# Minibinder design against Bacillus cereus group dUTP diphosphatase

The binder covers a mostly helical surface on dUTP diphosphatase from the Bacillus cereus group, formed by stretches near the two ends of the target chain. Phenylalanine, methionine, leucine and isoleucine side chains lie there among polar and charged ones, many of them acidic. The 84-residue minibinder meets this surface with its second, third and fourth helices.

Target sequence: MKIDFMINMQELLDSEEFSARDITREETREYRLLNLVSCLTECMNIWGQFKYPHVEVESLNTGNATSKKFLESYIEGLGYVLSVCKDDEVEGENVNTNKAFTMTRQFFLLLQQVEKVREEKDGFTTRWLLDMYVGIGELAGYTLTEIEEAFSTYTIDKVAVLRNEG

Starting binder: GVTAKDLIELGKKVLPSEADFDRFIRFLRLFAGDDDDYEFKPVEARVLISYLYLLVINRGYYDGLSDDNKKELEDYVEKYVYGQ

Structure prediction before any mutation:
């Protein structure tokens, strides 16, 4: 997964979004992080296995590409991660995915890392968030190629919509 | 700078699939419209060349490119994605 290329695509989408809404990158950082948490929460709800033990959601852990709702929320959240990667000048060619042993642990690590990124504004801290965020996509059964393709499609579609909202 | 004509010609060299080429051109046309002489802003060039490179890699076309076309693509990435 080419980090610099994906950040470039997200930077363009951010520029279109900020211009359309008359807002700035600086004033929106915490809002973008809250939107990331919202996307993570939606992913968590679709995954659903944290809900009381008598309710099981098996379809997500089959690596099933038809779980479009998870992927849609996941890709939007990836956009917010990459947006903050631009803020914090995250560099590198390829992601080094970081995966905990379980989805439950990964969600907690992600939530913890989001708060660190909010406080520290540090390129290493934010790079770790990116690596863990991509890692939960792999735990959900998506390949890096599938994630890159879905993100590229999402970005292009969003730019096209924003440019047609005259 | 880089023009729409320049990137259209590069796309023809590196995208053997008509469907992938048309996808790239639709994205390019969001910025350039029908003006093949349009000169992309720096951010537009970075994104278009980044997207073109990702298409070539994700579709598995890179290894099948001629040495000349690999070099040309990498030169565009070096110049417009990573700077001078």
């Amino acid at each position: 997964m080419k980090i610099d290329f994906m950040i470039n695509m997200q930077e363009l989408l951010d520029s279109e979004e900020f211009s359309a809404r008359d807002i700035t990158r600086e004033e929106t950082r915490e809002y973008r992080l809250l939107n990331l948490v919202s996307c993570l929460t939606e992913c968590m709800n679709i995954w659903g296995q944290f809900k009381y033990p008598h309710v099981e959601v098996e379809s997500l852990n089959t690596g099933n590409a038809t779980s479009k709702k998870f992927l849609e929320s996941y890709i939007e959240g990836l956009g917010y991660v990459l947006s903050v990667c631009k803020d914090d000048e995250v560099e590198g060619e390829n992601v080094n995915t970081n995966k905990a042993f379980t989805m439950t642990r990964q969600f907690f690590l992600l939530l913890q890392q989001v708060e660190k990124v909010r406080e520290e504004k540090d390129g290493f801290t934010t790079r770790w968030l990116l690596d863990m965020y991509v890692g939960i996509g792999e735990l959900a059964g998506y390949t890096l190629t599938e994630i890159e393709e879905a993100f590229s499609t999402y970005t292009i579609d969003k730019v096209a919509v924003l440019r047609n909202e005259g | 700078g880089v023009t729409a004509k320049d990137l259209i010609e590069l796309g023809k060299k590196v995208l053997p699939s008509e469907a992938d080429f048309d996808r790239f051109i639709r994205f390019l046309r969001l910025f350039a419209g029908d003006d093949d002489d349009y000169e992309f802003k720096p951010v537009e060039a970075r994104v278009l060349i980044s997207y073109l490179y990702l298409l070539v890699i994700n579709r598995g076309y890179y290894d099948g490119l001629s040495d000349d076309n690999k070099k040309e693509l990498e030169d565009y990435v070096e110049k417009y994605v990573y700077g001078q």

Every structure and binding outcome here comes from computation, and nothing has been measured. Each step edits the baseline, meaning the best design so far, and is compared with it. Edited positions always belong to the binder.

## 1. Arg23Leu

Arg23, in helix 2, forms a salt bridge with target Glu149 and a hydrogen bond with target Thr153. Replacing it with leucine is predicted to be harmless but brings no gain, so the baseline stays. Leu23 has no lasting contact with the target, which suggests that the arginine's polar links add little in this design.

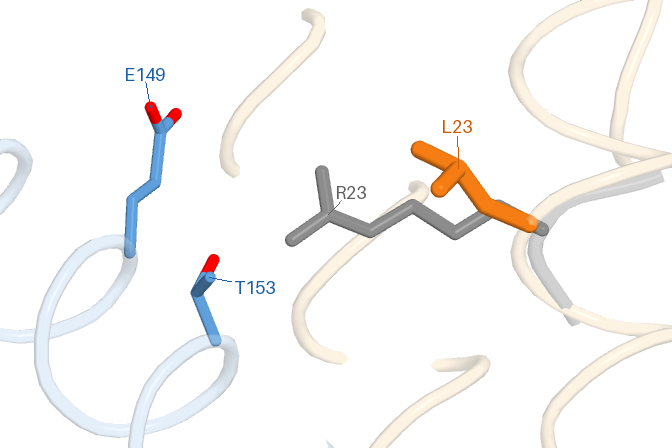
Arg23Leu beside target Glu149 and Thr153, with the old side chain in gray, the new one in orange and target residues in blue. Here and below, any dashes link polar atoms that lie close in one sampled model; a bond that most other predictions lack is treated as absent in the text.

## 2. Arg59Lys

Arg59, in helix 3, also pairs with target Glu149. The lysine variant scores level with the baseline and is not kept. Lys59 retains the positive charge but loses the salt bridge. That pairing may be worth little because water competes well for exposed charges.

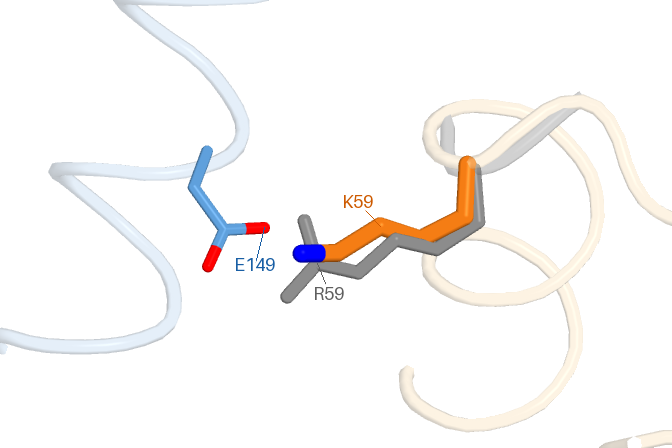
Arg59Lys with target Glu149.

## 3. Phe31Gln

Phe31, in helix 2, rests against target Leu12 and Arg163. With glutamine here, the design is a poorer predicted binder. Gln31 only grazes those residues. Elsewhere, binder Val47 loses target Met9, while binder Arg46 gains a hydrogen bond to target Asn8. A flexible, polar amide probably covers the leucine and the arginine's hydrocarbon stem less well than a ring does.

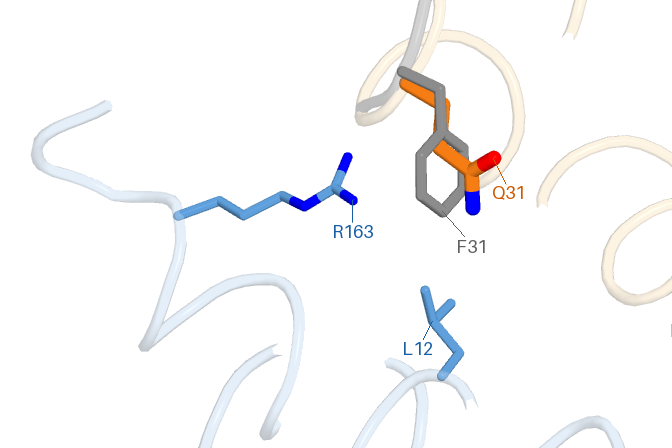
Phe31Gln with target Leu12 and Arg163.

## 4. Leu54Phe

Leu54, in helix 3, lies against target Lys2 and Phe5. Phenylalanine is disfavored by the calculation. The new ring keeps target Phe5 but trades Lys2 for Glu148 and Glu149. Binder Val47 and Tyr51 both lose target Met9, and Tyr51 also loses target Ser152, so the extra bulk may prop helix 3 away from the surface.

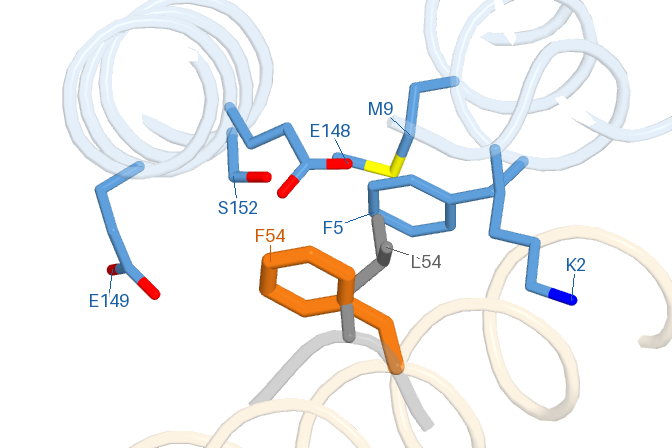
Leu54Phe among target Lys2, Phe5, Met9, Glu148, Glu149 and Ser152.

## 5. Glu44Asp

Glu44, in helix 3, makes only glancing contact with target Arg163. Shortening it to aspartate is predicted to improve binding, and this variant becomes the baseline. Asp44 has no regular partner on the target. Binder Val47 loses target Asn8, and binder Asn58 loses its hydrogen bond to target Glu148. These contacts do not explain the gain.

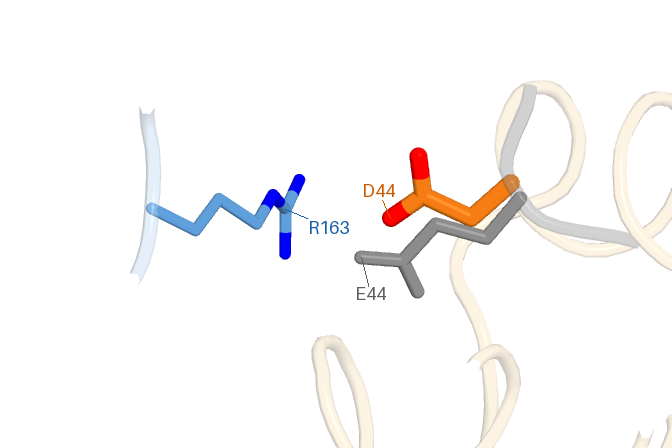
Glu44Asp with target Arg163.

## 6. Phe31Tyr + Tyr82Phe

One edit adds a hydroxyl to Phe31, which touches target Leu12 and Arg163. The other removes one from Tyr82 in helix 4, which touches target Asp4 and Phe5 and hydrogen-bonds to the aspartate. Together they score far below the baseline. The variant cannot be placed reliably on the target, so its contacts are unknown. Burying a new hydroxyl or losing a hydrogen bond could each be costly, and the pair does not separate them.

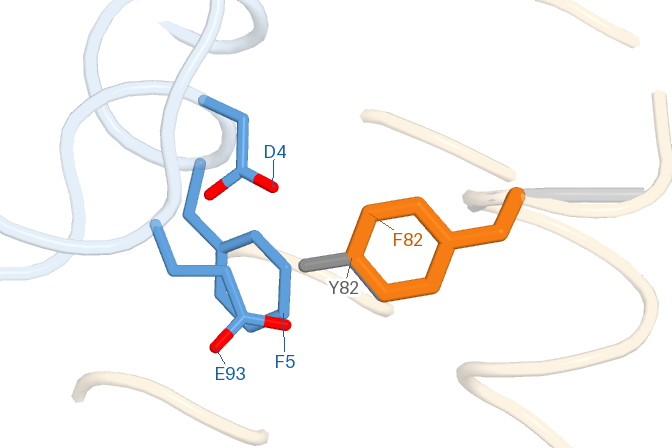
Tyr82Phe with target Asp4, Phe5 and Glu93, the variant being overlaid on the earlier design's pose.

## 7. Phe27Trp + Tyr53Val

Phe27, in helix 2, contacts target Leu12 and Ile156, while Tyr53, in helix 3, contacts target Phe5. The double edit is predicted to impair binding severely. Trp27 sits against target Thr155 and Ile156, Val53 still reaches target Phe5, and binder Ile57 picks up target Lys2.

Losses spread across the interface: binder Leu30 gives up its backbone hydrogen bond to target Arg163, binder Tyr51 leaves target Ile156, and binder Tyr82 leaves target Phe5. Enlarging one side chain while shrinking another may upset how the helices sit, though neither edit can be blamed alone.

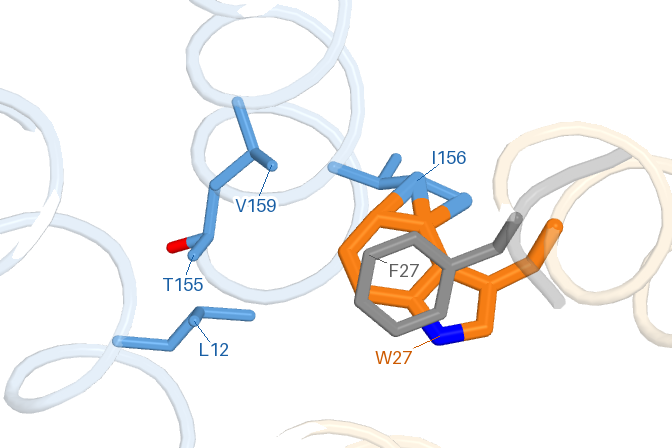
Phe27Trp with target Leu12, Thr155, Ile156 and Val159.

## 8. Arg26Tyr

Arg26, in helix 2, has no consistent contact with the target. Tyrosine is favored by the calculation and joins Asp44 in the baseline. Tyr26 lies on target Ile156, and its neighbor Phe27 now reaches target Met9, although binder Tyr82 loses its packing against target Asp4. The likely benefit is that a previously idle position extends the cover over hydrophobic target surface.

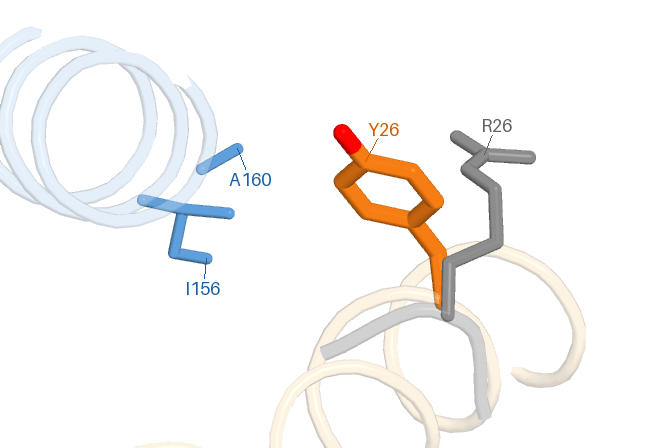
Arg26Tyr with target Ile156 and Ala160.

## 9. Leu30Tyr

Leu30, in helix 2, sits against target Ala160 and makes a backbone hydrogen bond to target Arg163. Tyrosine here is predicted to be very harmful. No trustworthy binding arrangement emerges. One plausible reason is that the helices come close together over the small alanine, leaving too little room for a ring.

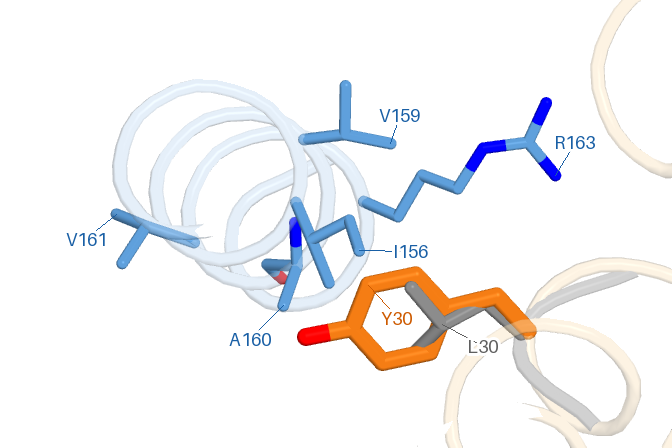
Leu30Tyr overlaid on the earlier design's pose, with target Ile156, Val159, Ala160, Val161 and Arg163.

## 10. Val81Pro

Val81, in helix 4, is among the side chains surrounding target Phe5. The proline variant is a much poorer predicted binder. Pro81 has no stable target contact, and the binder shifts. Binder Leu30 and Ser50 lose their hydrogen bonds to target Arg163 and Asn8, respectively, and binder Arg46 loses its salt bridge to target Glu11. Proline lacks the backbone hydrogen that a helix uses for bonding, so it probably distorts the end of helix 4.

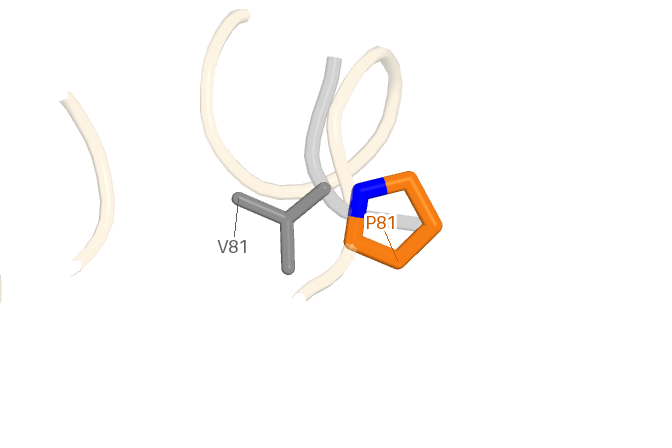
Val81Pro with the old binder overlaid on the new pose and no target residue near enough to draw.

## 11. Leu30Phe

This edit puts phenylalanine where Leu30 meets target Ala160 and, through a backbone hydrogen bond, target Arg163. It scores far below the baseline. As with tyrosine, the binder's placement is too uncertain to read contacts from. Since both rings fare badly, aromatic bulk or shape is a likelier cause than tyrosine's hydroxyl.

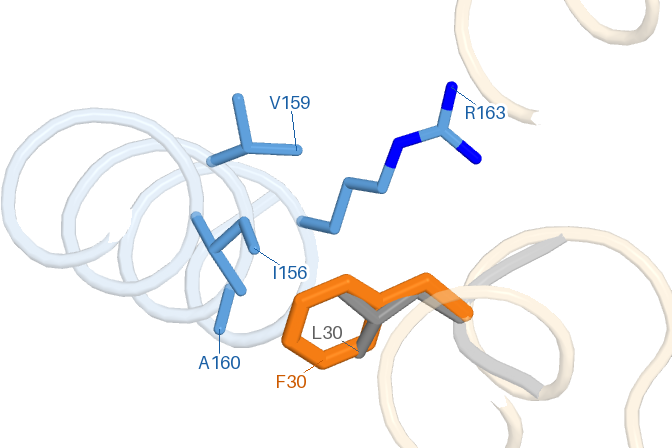
Leu30Phe overlaid on the earlier design's pose, with target Ile156, Val159, Ala160 and Arg163.

## 12. Tyr51Phe

Tyr51, in helix 3, spans both stretches of the target, touching its Met9, Ser152 and Ile156. Removing the hydroxyl is predicted to impair binding. Phe51 touches the same residues, so the contacts leave the loss unexplained. The hydroxyl may suit the polar surroundings of target Ser152, but no hydrogen bond is seen there.

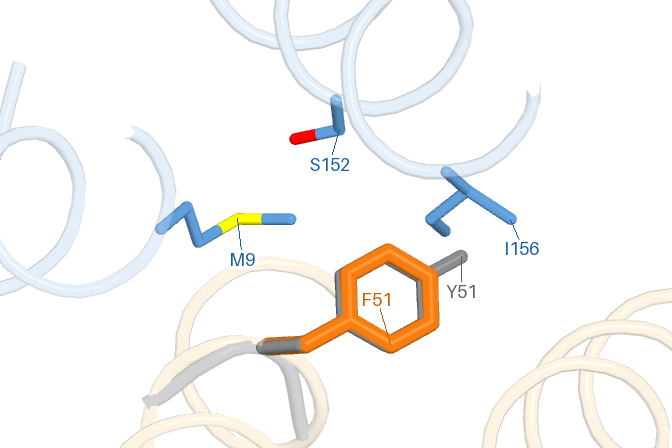
Tyr51Phe with target Met9, Ser152 and Ile156.

## 13. Arg46Gln

Arg46, in helix 3, lies along target Asn8 and forms a salt bridge with target Glu11. Glutamine scores below the baseline. Gln46 keeps the contact with Asn8 but, being neutral, cannot make the salt bridge. This charge pair appears to matter more than those with target Glu149 in steps 1 and 2.

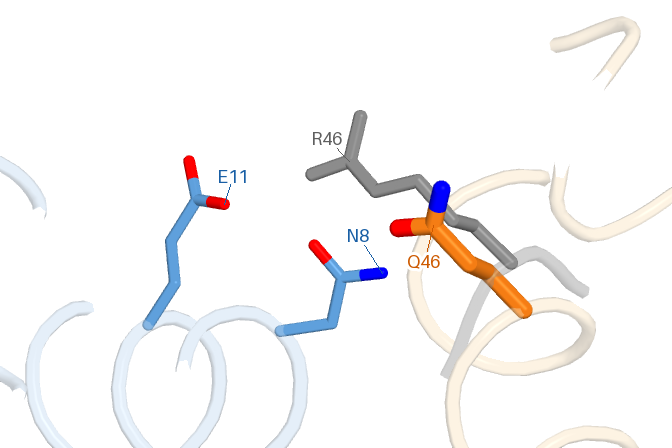
Arg46Gln with target Asn8 and Glu11.

## 14. Tyr51Trp

Tryptophan takes the place of Tyr51 against target Met9, Ser152 and Ile156. The calculation strongly disfavors it. Trp51 keeps Met9 and Ile156 but loses Ser152, and helix 2 changes partners. Binder Arg23 moves from target Thr153 to Asp157, binder Tyr26 from target Ile156 to Asn164, and binder Phe27 from target Met9 to Val159.

The larger ring seems to push helix 2 out of its fit. The new links at Arg23 and Tyr26, a salt bridge and a hydrogen bond, apparently do not compensate.

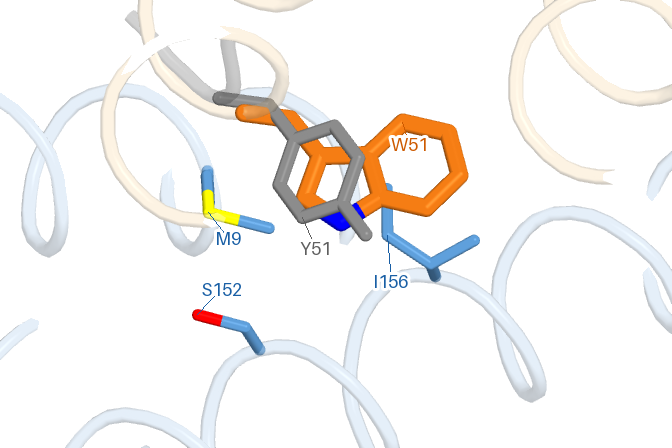
Tyr51Trp with target Met9, Ser152 and Ile156.

## 15. Leu54Lys

Lysine replaces the leucine that touches target Lys2 and Phe5. The result is a far poorer predicted binder, with no dependable position on the target. The edit probably brings a positive charge into hydrophobic packing, close to the like charge of target Lys2. Together with step 4, this suggests that position 54 needs both moderate size and nonpolar character.

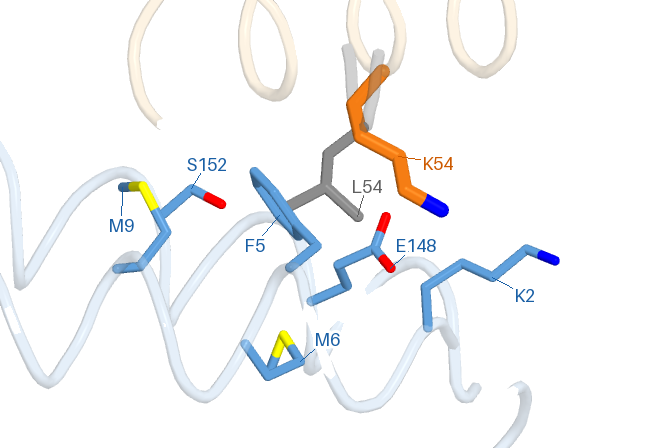
Leu54Lys overlaid on the earlier design's pose, with target Lys2, Phe5, Met6, Met9, Glu148 and Ser152.

## 16. Arg23Asn

In the current baseline, Arg23 leans on target Thr153 and hydrogen-bonds to it. Asparagine is predicted to be very harmful. Asn23 makes no sustained target contact, but neither does the harmless leucine of step 1, so lost contacts alone are not an explanation. Asparagine suits helices less well than arginine or leucine and may destabilize helix 2. The baseline has also changed since step 1, which limits the comparison.

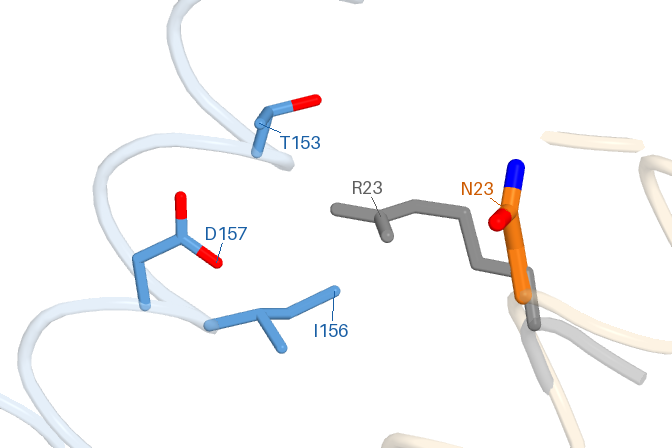
Arg23Asn with target Thr153, Ile156 and Asp157.

## 17. Val47Ala + Glu78Gln

Val47, in helix 3, touches target Met9 and Leu12, while Glu78, in helix 4, has no persistent target contact. The pair is predicted to be helpful, and both edits enter the baseline.

Ala47 keeps only target Leu12, and Gln78 remains without a partner. Binder Val43 now meets target Glu11, and binder Tyr82 hydrogen-bonds to target Asp4. Binder Asn58 loses its packing against target Glu148, and binder Asp44 comes near the like-charged target Glu16. A small, helix-friendly alanine may let helix 3 settle better, and removing a negative charge may suit an acidic target. Neither edit is tested alone, so the credit cannot be assigned.

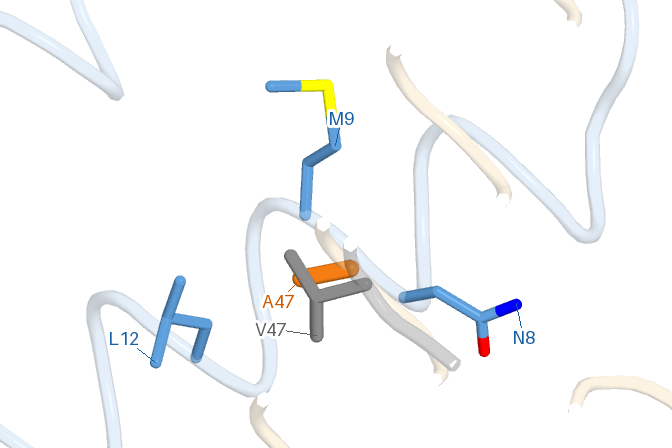
Val47Ala with target Asn8, Met9 and Leu12.

## 18. Asp44Leu

Asp44 now holds its negative charge near target Glu16. Leucine scores about the same as the baseline, so aspartate stays. Leu44 and binder Val43 both reach target Leu12, and binder Phe31 gains target Glu16, while binder Phe27 loses target Met9. Either the repulsion is mild, or its relief and the new packing are offset by the loss elsewhere.

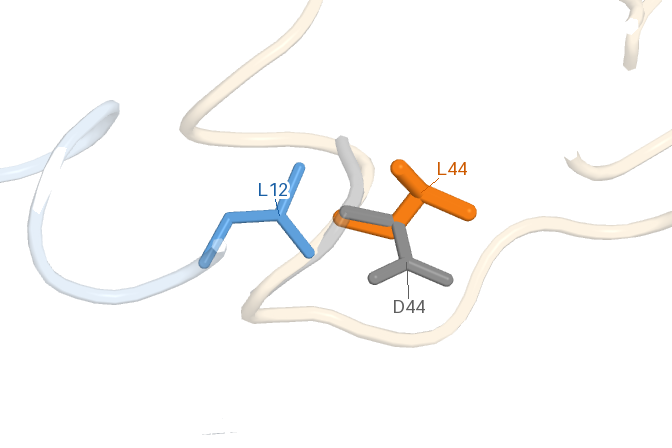
Asp44Leu with target Leu12.

## The resulting design

The best design is the one from step 17, carrying Arg26Tyr + Glu44Asp + Val47Ala + Glu78Gln. It scores far above the starting binder, and its interface is predicted with confidence.

Final binder: GVTAKDLIELGKKVLPSEADFDRFIYFLRLFAGDDDDYEFKPVDARALISYLYLLVINRGYYDGLSDDNKKELEDYVQKYVYGQ

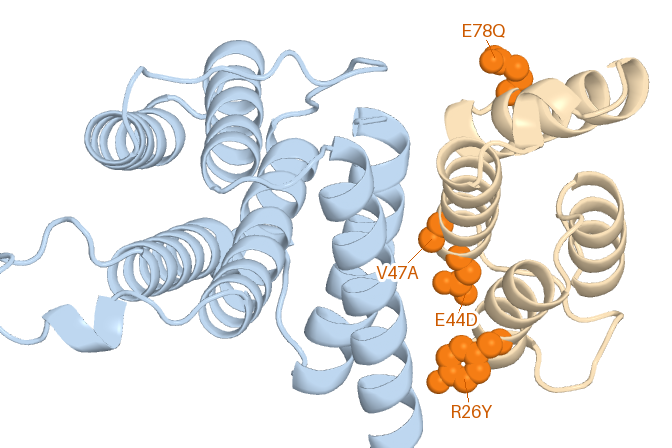
The whole final complex, with the target in pale blue, the binder in pale orange and side chains that differ from the start as orange spheres.

## What this target wants from a binder

The predictions favor closely fitted hydrophobic cover over target Met9, Leu12, Ile156 and Ala160. Binder helix 2 supplies it through Tyr26, Phe27, Leu30 and Phe31. Tyrosine is preferred to arginine at 26, leucine to either ring tried at 30, and phenylalanine to glutamine at 31. In helix 3, position 51 favors tyrosine over both phenylalanine and tryptophan.

Target Phe5 is enclosed by binder Ser50, Tyr53, Leu54, Val77 and Val81. Here the predictions favor a medium-sized nonpolar side chain at 54 and valine over proline at 81.

Among polar contacts, the salt bridge from binder Arg46 to target Glu11 has the clearest support, whereas either bridge to target Glu149 can be lost singly at little predicted cost. Position 44 favors aspartate over glutamate and also accepts leucine. Ala47 and Gln78 are supported only as a pair.

The predictions argue against larger rings at the already packed binder positions 30, 51 and 54, and against lysine at 54, asparagine at 23 and proline at 81. They also disfavor Phe31Tyr + Tyr82Phe and Phe27Trp + Tyr53Val as combinations. Added aromatic bulk is favored only at position 26, where it brings an unengaged position onto hydrophobic target surface.